Biochemist: The target is a LysR substrate-binding domain-containing protein from Gammaproteobacteria.

Target sequence: LLHLKIILLKKPLRTALCNKATEPLIFLLPRNHPLAKYDRIPVKALHGIDFIIPAAEQSNTLHNTILEFTKTHGIDLNIVQKADSILLNINSIGSGLGCTILPAYVAPLGVSNTVVRPLDVELPSLDLFVSYRKNTESVGVKRFIDQLNKVFHLDKNLD

Starting minibinder: NDDEDANLPTFELELRVALLGSIIFRMLKRMPKEDRKDMLDILDDIVDGVKNERLKKQMKKVIKLFRKVAGKDDKGLLKAYRGVGDILQ

Folding the sequences together gives this model.
């Protein structure tokens, strides 16, 4: 049984194994946005930009991670929309409504008129937890977990 | 951590479906082409155990998409990965 979560788990369950990896976030913006001319955007240049944030009730961890990042770097975003879906968020960026921060693995879902740019500071990462039943007899599940560990160099959280 | 129910927020469902696509892409890219079908079969069986029917249905579509390109090079795998967006619509 595979659970792919973006939230932080502090410790593994006794009846399950949890593997931990991190997934980077990316800064996504309209292709014609003034900041898109930078190869690497100064983090202070984010102050005051129009921003579309994932709605807290839709993804509390991502929402709070973004807000903590802004506090760490002393910037204030102009929140113009709270996104209820990834596709809505990305489409709004493509329409020029604002910028956003999303996990890197959604970048291939991007639409025309959007670009990804690094900042001059590291964007935060999300913890990825993969949970499965402890002592599973399934050879297939064990093979999948072995391959997953090779791809992501997952931290094993054993009880 | 298997208690997500029928009211999984749309954003979270999309994140999980996109994450599955990313995982499959990364796994298939680094393994021999002859091993890819077996891994996709394993994933198909794992997804059968997913309780949330909306999520399961979308995950099955992602697996089917990668089956079509299991014999392709990295360019073909990337095309399938990008096609996950169409599944989410």
């Amino acid at each position: 049984l595979l659970h792919l979560k973006i939230i932080l788990l502090k410790k593994p369950l006794r009846t399950a194994l949890c593997n931990k990896a991190t997934e980077p976030l990316i800064f996504l913006l309209p292709r014609n946005h003034p900041l898109a001319k930078y190869d690497r955007i100064p983090v202070k240049a984010l102050h005051g930009i129009d921003f579309i944030i994932p709605a807290a009730e839709q993804s509390n961890t991502l929402h709070n991670t973004i807000l903590e990042f802004t506090k760490t770097h002393g910037i204030d975003l102009n929140i113009v929309q709270k996104a209820d879906s990834i596709l809505l968020n990305i489409n709004s960026i493509g329409s020029g409504l604002g910028c956003t921060i999303l996990p890197a693995y959604v970048a291939p879902l991007g639409v025309s008129n959007t670009v990804v740019r690094p900042l001059d500071v590291e964007l935060p990462s999300l913890d990825l937890f993969v949970s499965y039943r402890k002592n599973t007899e399934s050879v297939g599940v064990k093979r999948f977990i072995d391959q997953l560990n090779k791809v992501f160099h997952l931290d094993k959280n054993l009880d | 951590n298997d208690d997500e129910d029928a009211n999984l927020p749309t954003f979270e469902l999309e994140l999980r479906v996109a994450l599955l696509g990313s995982i499959i892409f990364r796994m298939l890219k680094r393994m021999p082409k002859e091993d890819r079908k077996d891994m996709l079969d394993i994933l198909d069986d794992i997804v059968d155990g997913v309780k949330n029917e909306r999520l399961k249905k979308q995950m099955k579509k992602v697996i089917k998409l990668f089956r079509k390109v299991a014999g392709k090079d990295d360019k073909g795998l990337l095309k399938a990965y990008r096609g996950v967006g169409d599944i989410l619509q």

Structural biologist: Every structure here is computed, and every verdict on binding comes from a predicted interface rather than a measurement.

Biochemist: Take binder mutations I23V/R30E/V50P/Y81I. Ile23, Arg30 and Tyr81 touch target Leu148, Val151 and Pro108 respectively, and Tyr81 also hydrogen-bonds to the target's Tyr105 backbone. Val50 has no regular partner.

Structural biologist: The modelled interface holds level, so the start remains the parent. Val23 shifts to target Phe152, while Ile81 loses the hydrogen bond but keeps Pro108, suggesting that bond is dispensable.

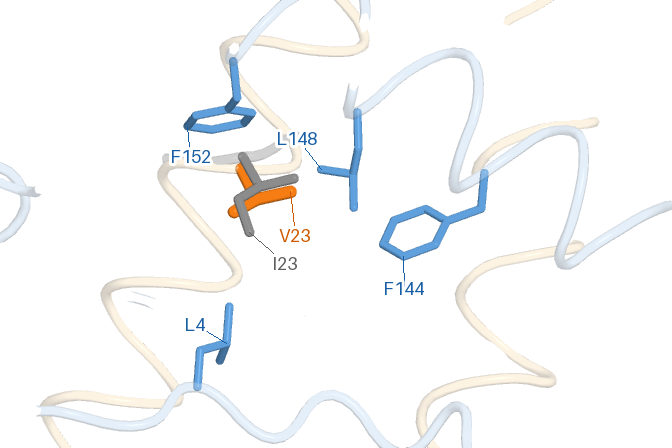
I23V near target Phe144, Leu148 and Phe152, with the old side chain gray, the new one orange and target residues blue. In every panel, a dashed line is a polar contact in that particular model; the description keeps to bonds found in a majority of the models.

Biochemist: What about A18V/M59Q? Ala18, in helix 2, rests against target Tyr105; Met59, in helix 4, makes no lasting contact.

Structural biologist: This candidate is a better predicted binder and becomes the parent. Val18 reaches target Val106 and Leu109 as well as Tyr105, probably filling hydrophobic space that alanine leaves empty. Gln59 stays off the target, though its contribution isn't isolated.

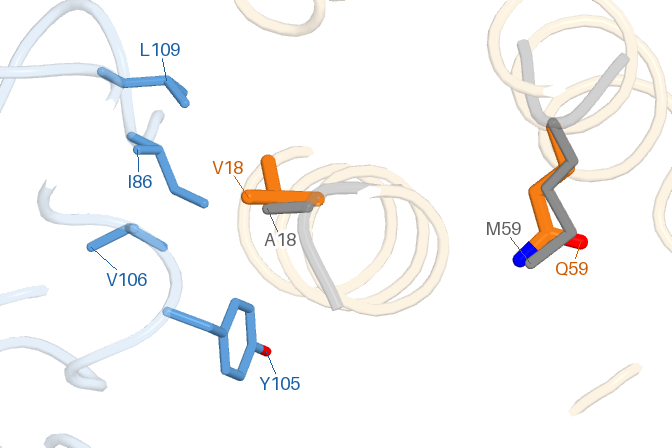
A18V/M59Q, with target Tyr105, Val106 and Leu109.

Biochemist: And P9K/F11D/I42V/R82K? Phe11 nestles among target Pro54, Gln58, Ala83 through Ile86, and Leu102. Pro9 touches target Gln58, Ile42 meets Gly140 and Arg143, and Arg82 meets Pro108.

Structural biologist: The modelled interface deteriorates. Asp11 retains only target Asp84 and Ile86, and Lys9 lets go of Gln58. A small carboxylate is probably a poor substitute for a ring in this partly hydrophobic pocket.

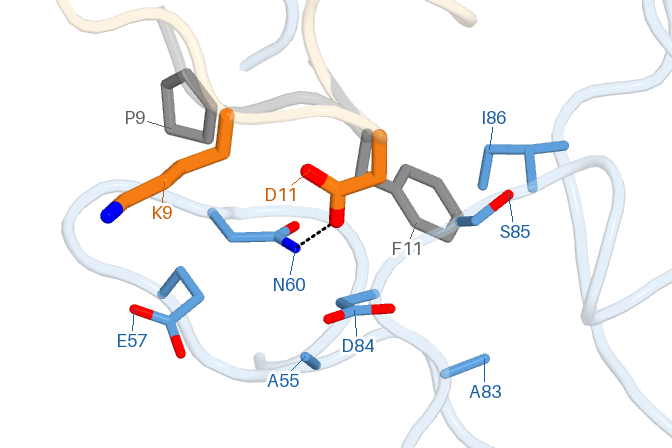
F11D and P9K, with target Glu57, Asp84 and Ile86.

Biochemist: E14V/Q59M restores the methionine and replaces Glu14, which lies against target Ser85 and Ile86, hydrogen-bonding to the latter's backbone.

Structural biologist: The pair is computed to be unfavorable. Val14 still touches Ile86, but its side chain cannot hydrogen-bond. That may be the cost, although the reversion at 59 could matter too.

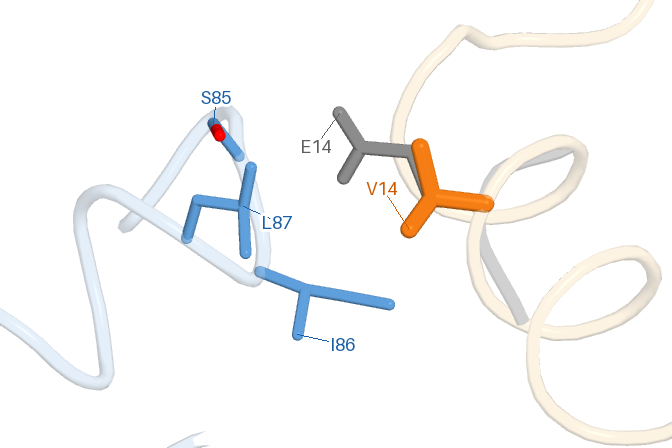
E14V beside target Ser85, Ile86 and Leu87.

Biochemist: E14L/L19I/I23M/R26V all fall in helix 2. Besides Glu14's bond, they affect Leu19 on target Tyr105 and Leu128, Ile23 on target Leu148 and Phe152, and Arg26 on target Val151 and Phe152.

Structural biologist: That is a far poorer predicted binder. It has no reliable modelled placement, so contacts cannot tell us why.

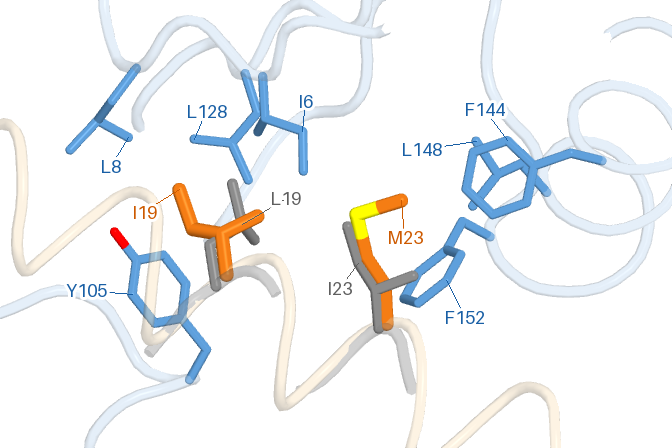
I23M and L19I, with target Tyr105, Leu128, Leu148 and Phe152.

Biochemist: How does T10I/F11L/L15A/R26E fare? Alongside Phe11 and Arg26, it changes Thr10, backbone-bonded to target Gln58, and Leu15, which contacts target Leu8, Ile86, Pro103 and Tyr105.

Structural biologist: The modelled interface deteriorates sharply. Leu11 loses target Pro54, Ala83 and Leu102, Ala15 keeps only Leu8, and the backbone bonds to Gln58 disappear. Shrinking both hydrophobic anchors probably leaves this region underfilled.

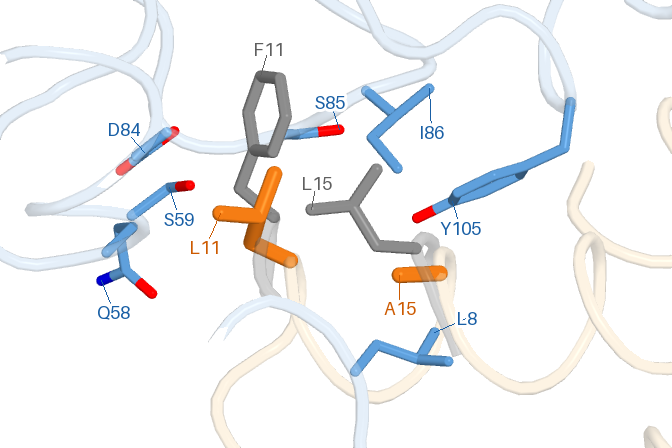
F11L and L15A, with target Leu8, Gln58 and Ile86.

Biochemist: Consider L19E/R26F/L43R/R82Q. Leu43, in helix 3, leans on target Phe144; the other old residues cover target Tyr105, Leu128, Val151, Phe152 and Pro108.

Structural biologist: It is computed to be strongly unfavorable. Glu19 hydrogen-bonds to Tyr105 but leaves Leu128, Arg43 leaves Phe144, and Phe26 only grazes the target. Placing charges against hydrophobic surfaces is a plausible cause.

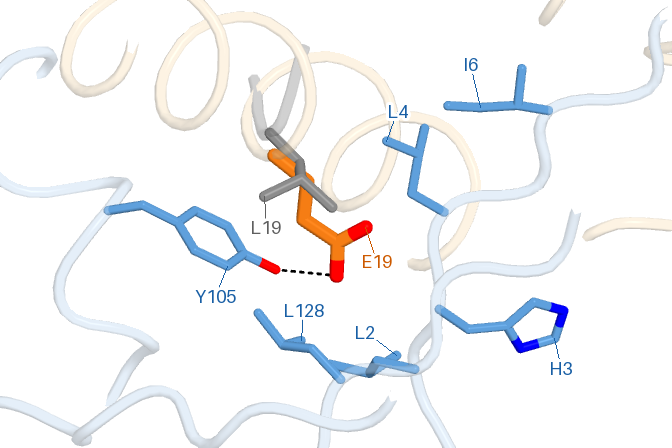
L19E near target Tyr105 and Leu128.

Biochemist: What of R26Y/G49P? Arg26 sits on target Val151 and Phe152, while Gly49 just brushes target His3.

Structural biologist: Predicted binding is essentially unchanged, and the parent stays. Tyr26 keeps Val151 and Pro49 makes no steady contact, so a positive charge at 26 appears optional.

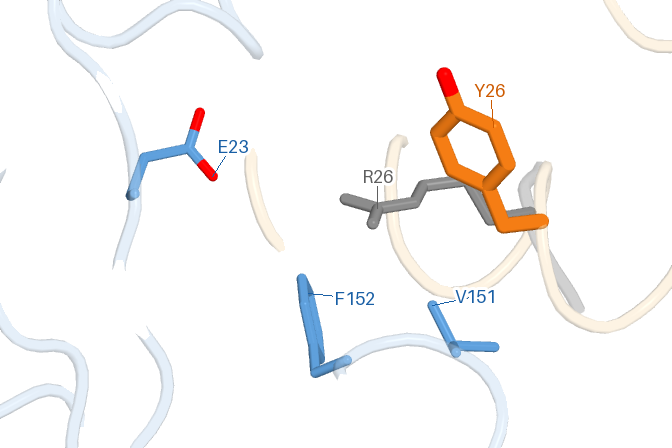
R26Y with target Glu23, Val151 and Phe152.

Biochemist: And R26I/M39F? Along with Arg26, that replaces helix 3's Met39, which spans target Arg143, Phe144 and Gln147.

Structural biologist: The result is a poorer predicted binder. Ile26 keeps Val151, as tyrosine does, but Phe39 holds only Phe144, and binder Met27 and Met31 also lose contacts. The rigid ring may disturb its neighbors, though isoleucine could share the blame.

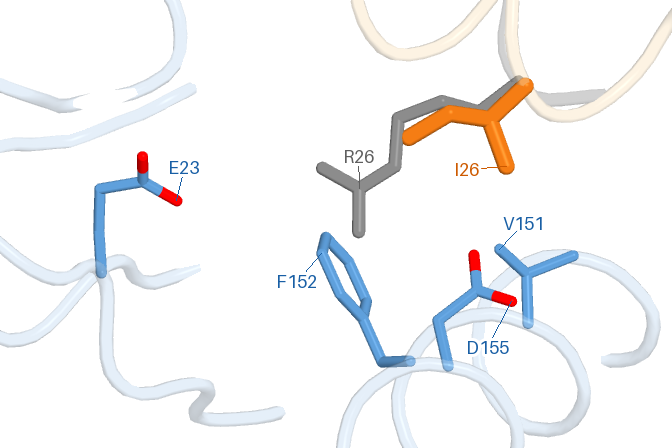
R26I with target Glu23, Val151 and Phe152.

Biochemist: L19A/I42E shortens the leucine on target Tyr105 and Leu128, and charges the position facing target Gly140 and Arg143.

Structural biologist: The modelled interface neither improves nor deteriorates appreciably, so neither mutation is kept. Ala19 retains both partners, while Glu42 keeps only Gly140. Position 19 apparently needs little bulk.

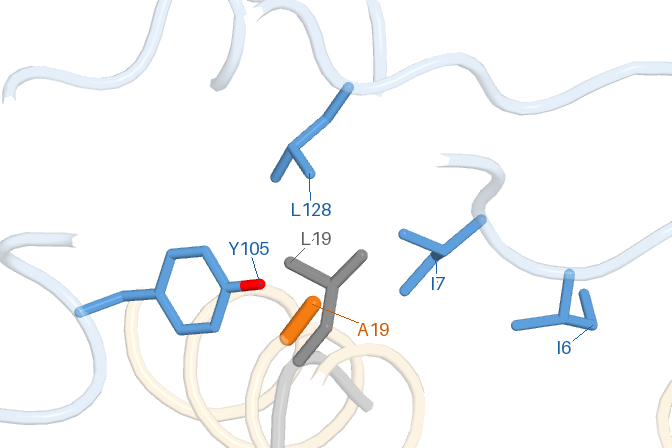
L19A near target Tyr105 and Leu128.

Biochemist: Next is E14Q/R16H/M27I/L78M. Glu14 bonds to the target's Ile86 backbone, and Met27 contacts target Phe144, Gln147 and Leu148. Arg16 and Leu78 lack steady partners.

Structural biologist: The modelled interface improves, making this the parent. Gln14 preserves the bond without a charge, His16 hydrogen-bonds to the target's Ile6 backbone, and Met78, in helix 5, reaches target Pro108. Ile27 keeps Phe144 and Gln147. The added contacts may explain the gain, but no single mutation can be credited.

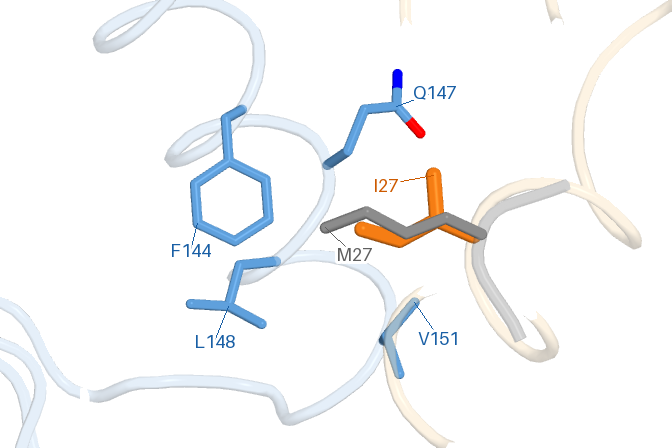
M27I with target Phe144, Gln147 and Leu148.

Biochemist: How about I23L/M39N/Y81Q/L88V? Ile23 now touches target Phe144, Leu148 and Phe152, and Met39 touches Phe144. Tyr81 engages target Tyr105 and Pro108, and Leu88 covers target Ile86 and Leu87.

Structural biologist: This is a much poorer predicted binder, and it shifts on the target. Leu23 trades Phe144 and Leu148 for target Leu128, and Val88 loses contact, while Asn39 and Gln81 keep their partners. Weakened hydrophobic packing at separate sites is the likely problem.

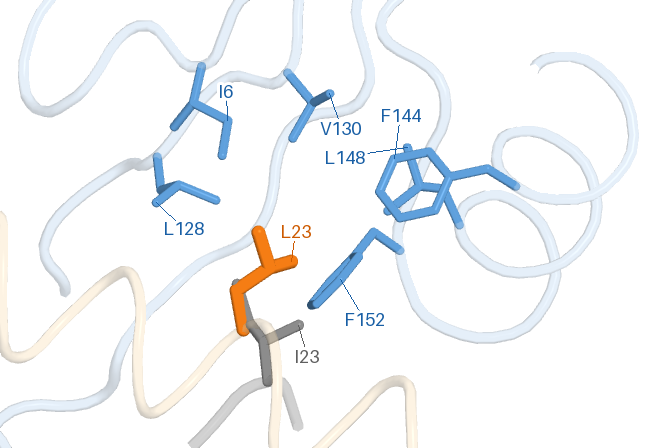
I23L among target Leu128, Phe144, Leu148 and Phe152.

Biochemist: Then F11Y/V18I/I46L/L88M. Phe11 fills its pocket, Val18 meets target Tyr105, Val106 and Leu109, Ile46 meets target Leu4, Val141 and Phe144, and Leu88 meets target Ile86 and Leu87.

Structural biologist: It is computed to be neutral, leaving the parent in place. Tyr11 stays in the pocket and hydrogen-bonds to target Asn89, and Ile18 adds Ile86. Leu46 and Met88 each give up old partners, so gains and losses may cancel.

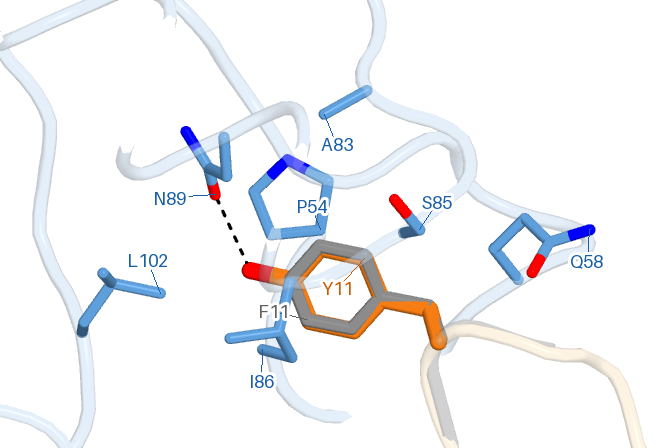
F11Y with target Pro54, Ile86, Asn89 and Leu102.

Biochemist: What happens with D5N/E12S? Asp5, in helix 1, forms a salt bridge with target Lys5, and Glu12 pairs backbone to backbone with target Gln58.

Structural biologist: Predicted binding stays about level, and the parent stands. Asn5 drops the salt bridge, which seems expendable. Ser12 keeps the bond, as befits a main-chain interaction.

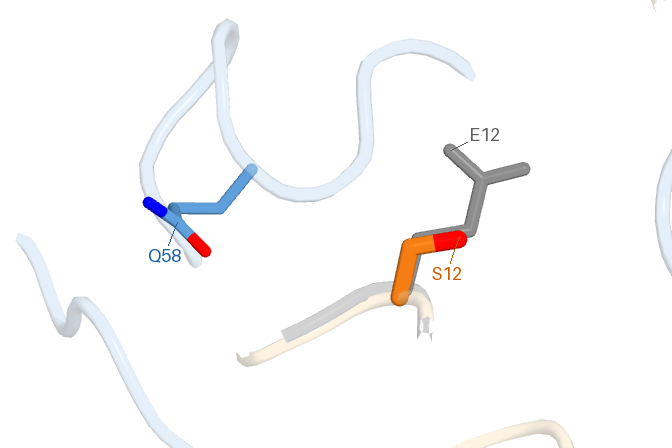
E12S beside target Gln58.

Biochemist: And D2A/P9K/H16N/L19R? Asp2 also pairs with target Lys5. Pro9 touches target Gln58, His16 bonds to target Ile6, and Leu19 contacts target Tyr105 and Leu128.

Structural biologist: The modelled interface deteriorates badly, and the binder moves. Ala2 and Lys9 disengage, Asn16 loses the bond, and Arg19 leaves Leu128. As with glutamate, charge at 19 may be ill suited, though the other losses confound that reading.

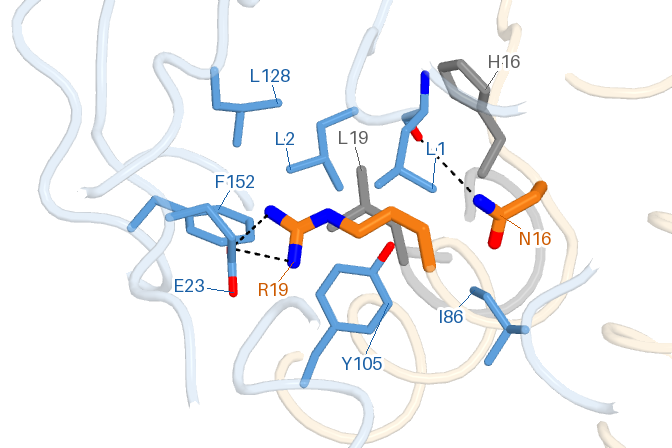
L19R and H16N, with target Ile86, Tyr105 and Leu128.

Biochemist: M31A/L88F changes a loop methionine on target Gln147 and the leucine on target Ile86 and Leu87.

Structural biologist: The pair is computed to make little difference and isn't retained. Ala31 scarcely reaches Gln147, and Phe88 keeps Leu87. Both positions seem to allow some latitude.

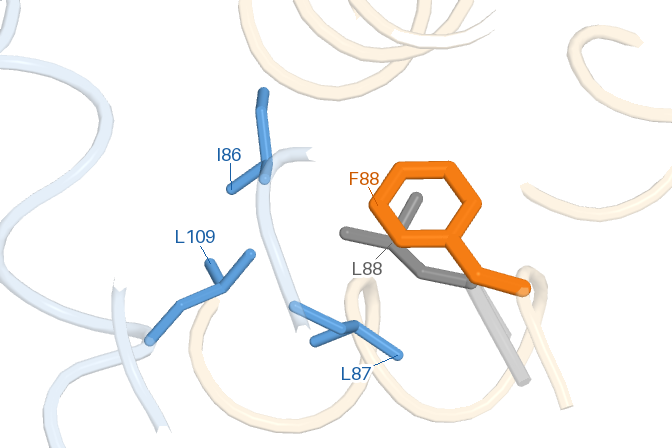
L88F near target Ile86, Leu87 and Leu109.

Biochemist: What about P9A/E12F/L15M/V18F? Pro9 and Glu12 engage target Gln58, Leu15 packs against target Leu8, Ile86 and Pro103, and Val18 against target Tyr105, Val106 and Leu109.

Structural biologist: It is a poorer predicted binder. Phe18 adds target Ile86 and Leu87, but Met15 exchanges Leu8 and Pro103 for target Leu4 and Leu62, and Phe12 loses the Gln58 bond. Extra bulk may unsettle helix 2 despite the new contacts.

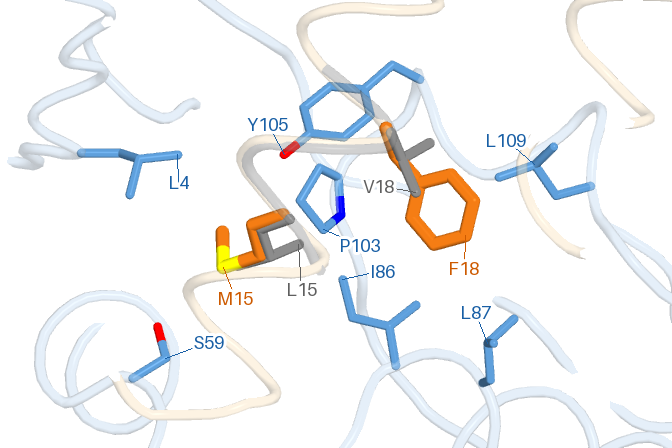
L15M and V18F, with target Leu4, Ile86, Tyr105 and Leu109.

Biochemist: Take L15I/R26Q/L43I/R82P. Leu15 has the same partners, and Arg26 now forms a salt bridge with target Glu23 while touching Val151 and Phe152. Leu43 meets target Phe144, and Arg82 meets target Pro108.

Structural biologist: The set is computed to be highly unfavorable, with the binder docked differently. Ile15 only skims the target, Gln26 bonds to the target's Thr22 backbone, and Pro82 loses contact. Branching near the backbone at 15 may spoil the fit, and proline could distort helix 5.

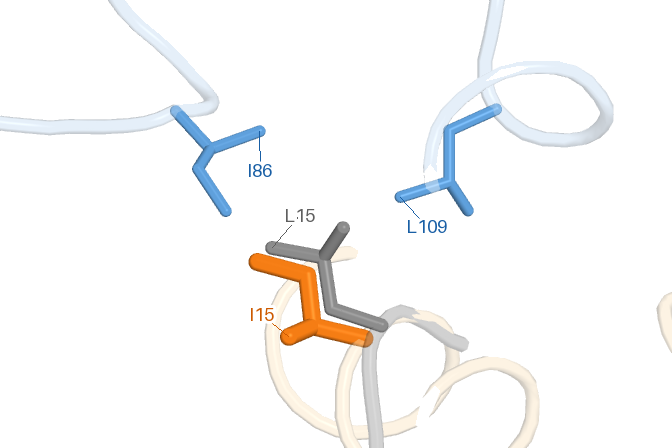
L15I with target Ile86 and Leu109, the old binder overlaid on the new pose.

Biochemist: Which design comes out best overall?

Structural biologist: The one carrying E14Q/R16H/A18V/M27I/M59Q/L78M, a far better predicted binder than the start, with a confidently modelled interface.

Final sequence: NDDEDANLPTFELQLHVVLLGSIIFRILKRMPKEDRKDMLDILDDIVDGVKNERLKKQQKKVIKLFRKVAGKDDKGLMKAYRGVGDILQ

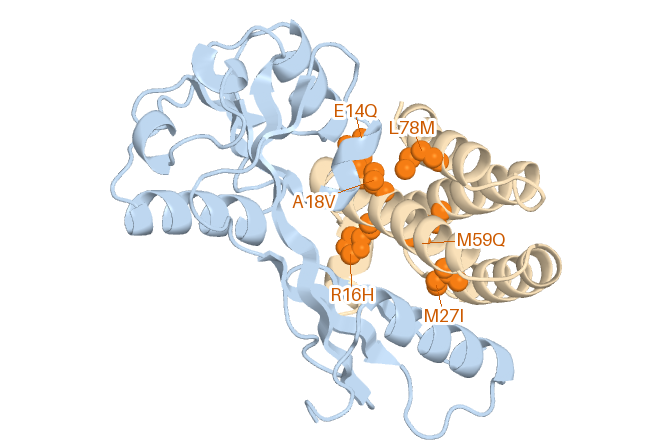
The final complex, with the target pale blue, the binder pale orange and side chains that differ from the start as orange spheres.

Biochemist: So what does this target want from a binder?

Structural biologist: The predictions favor a largely hydrophobic face on helix 2, though most evidence comes from combined mutations. They favor an aromatic ring at binder position 11, leucine at 15, and valine or isoleucine at 18, covering the target around Ile86 and Tyr105. Glutamine or glutamate at 14 supplies a bond to the target's backbone, and leucine or alanine suits 19.

Nonpolar residues at binder positions 23, 27, 39, 43 and 46 cover the target's Phe144 helix, while helix 5 reaches target Pro108 and Leu87. The modelled results argue against shrinking 11 or 15, charging 19 or 43, and crowding helix 2 with bulky side chains.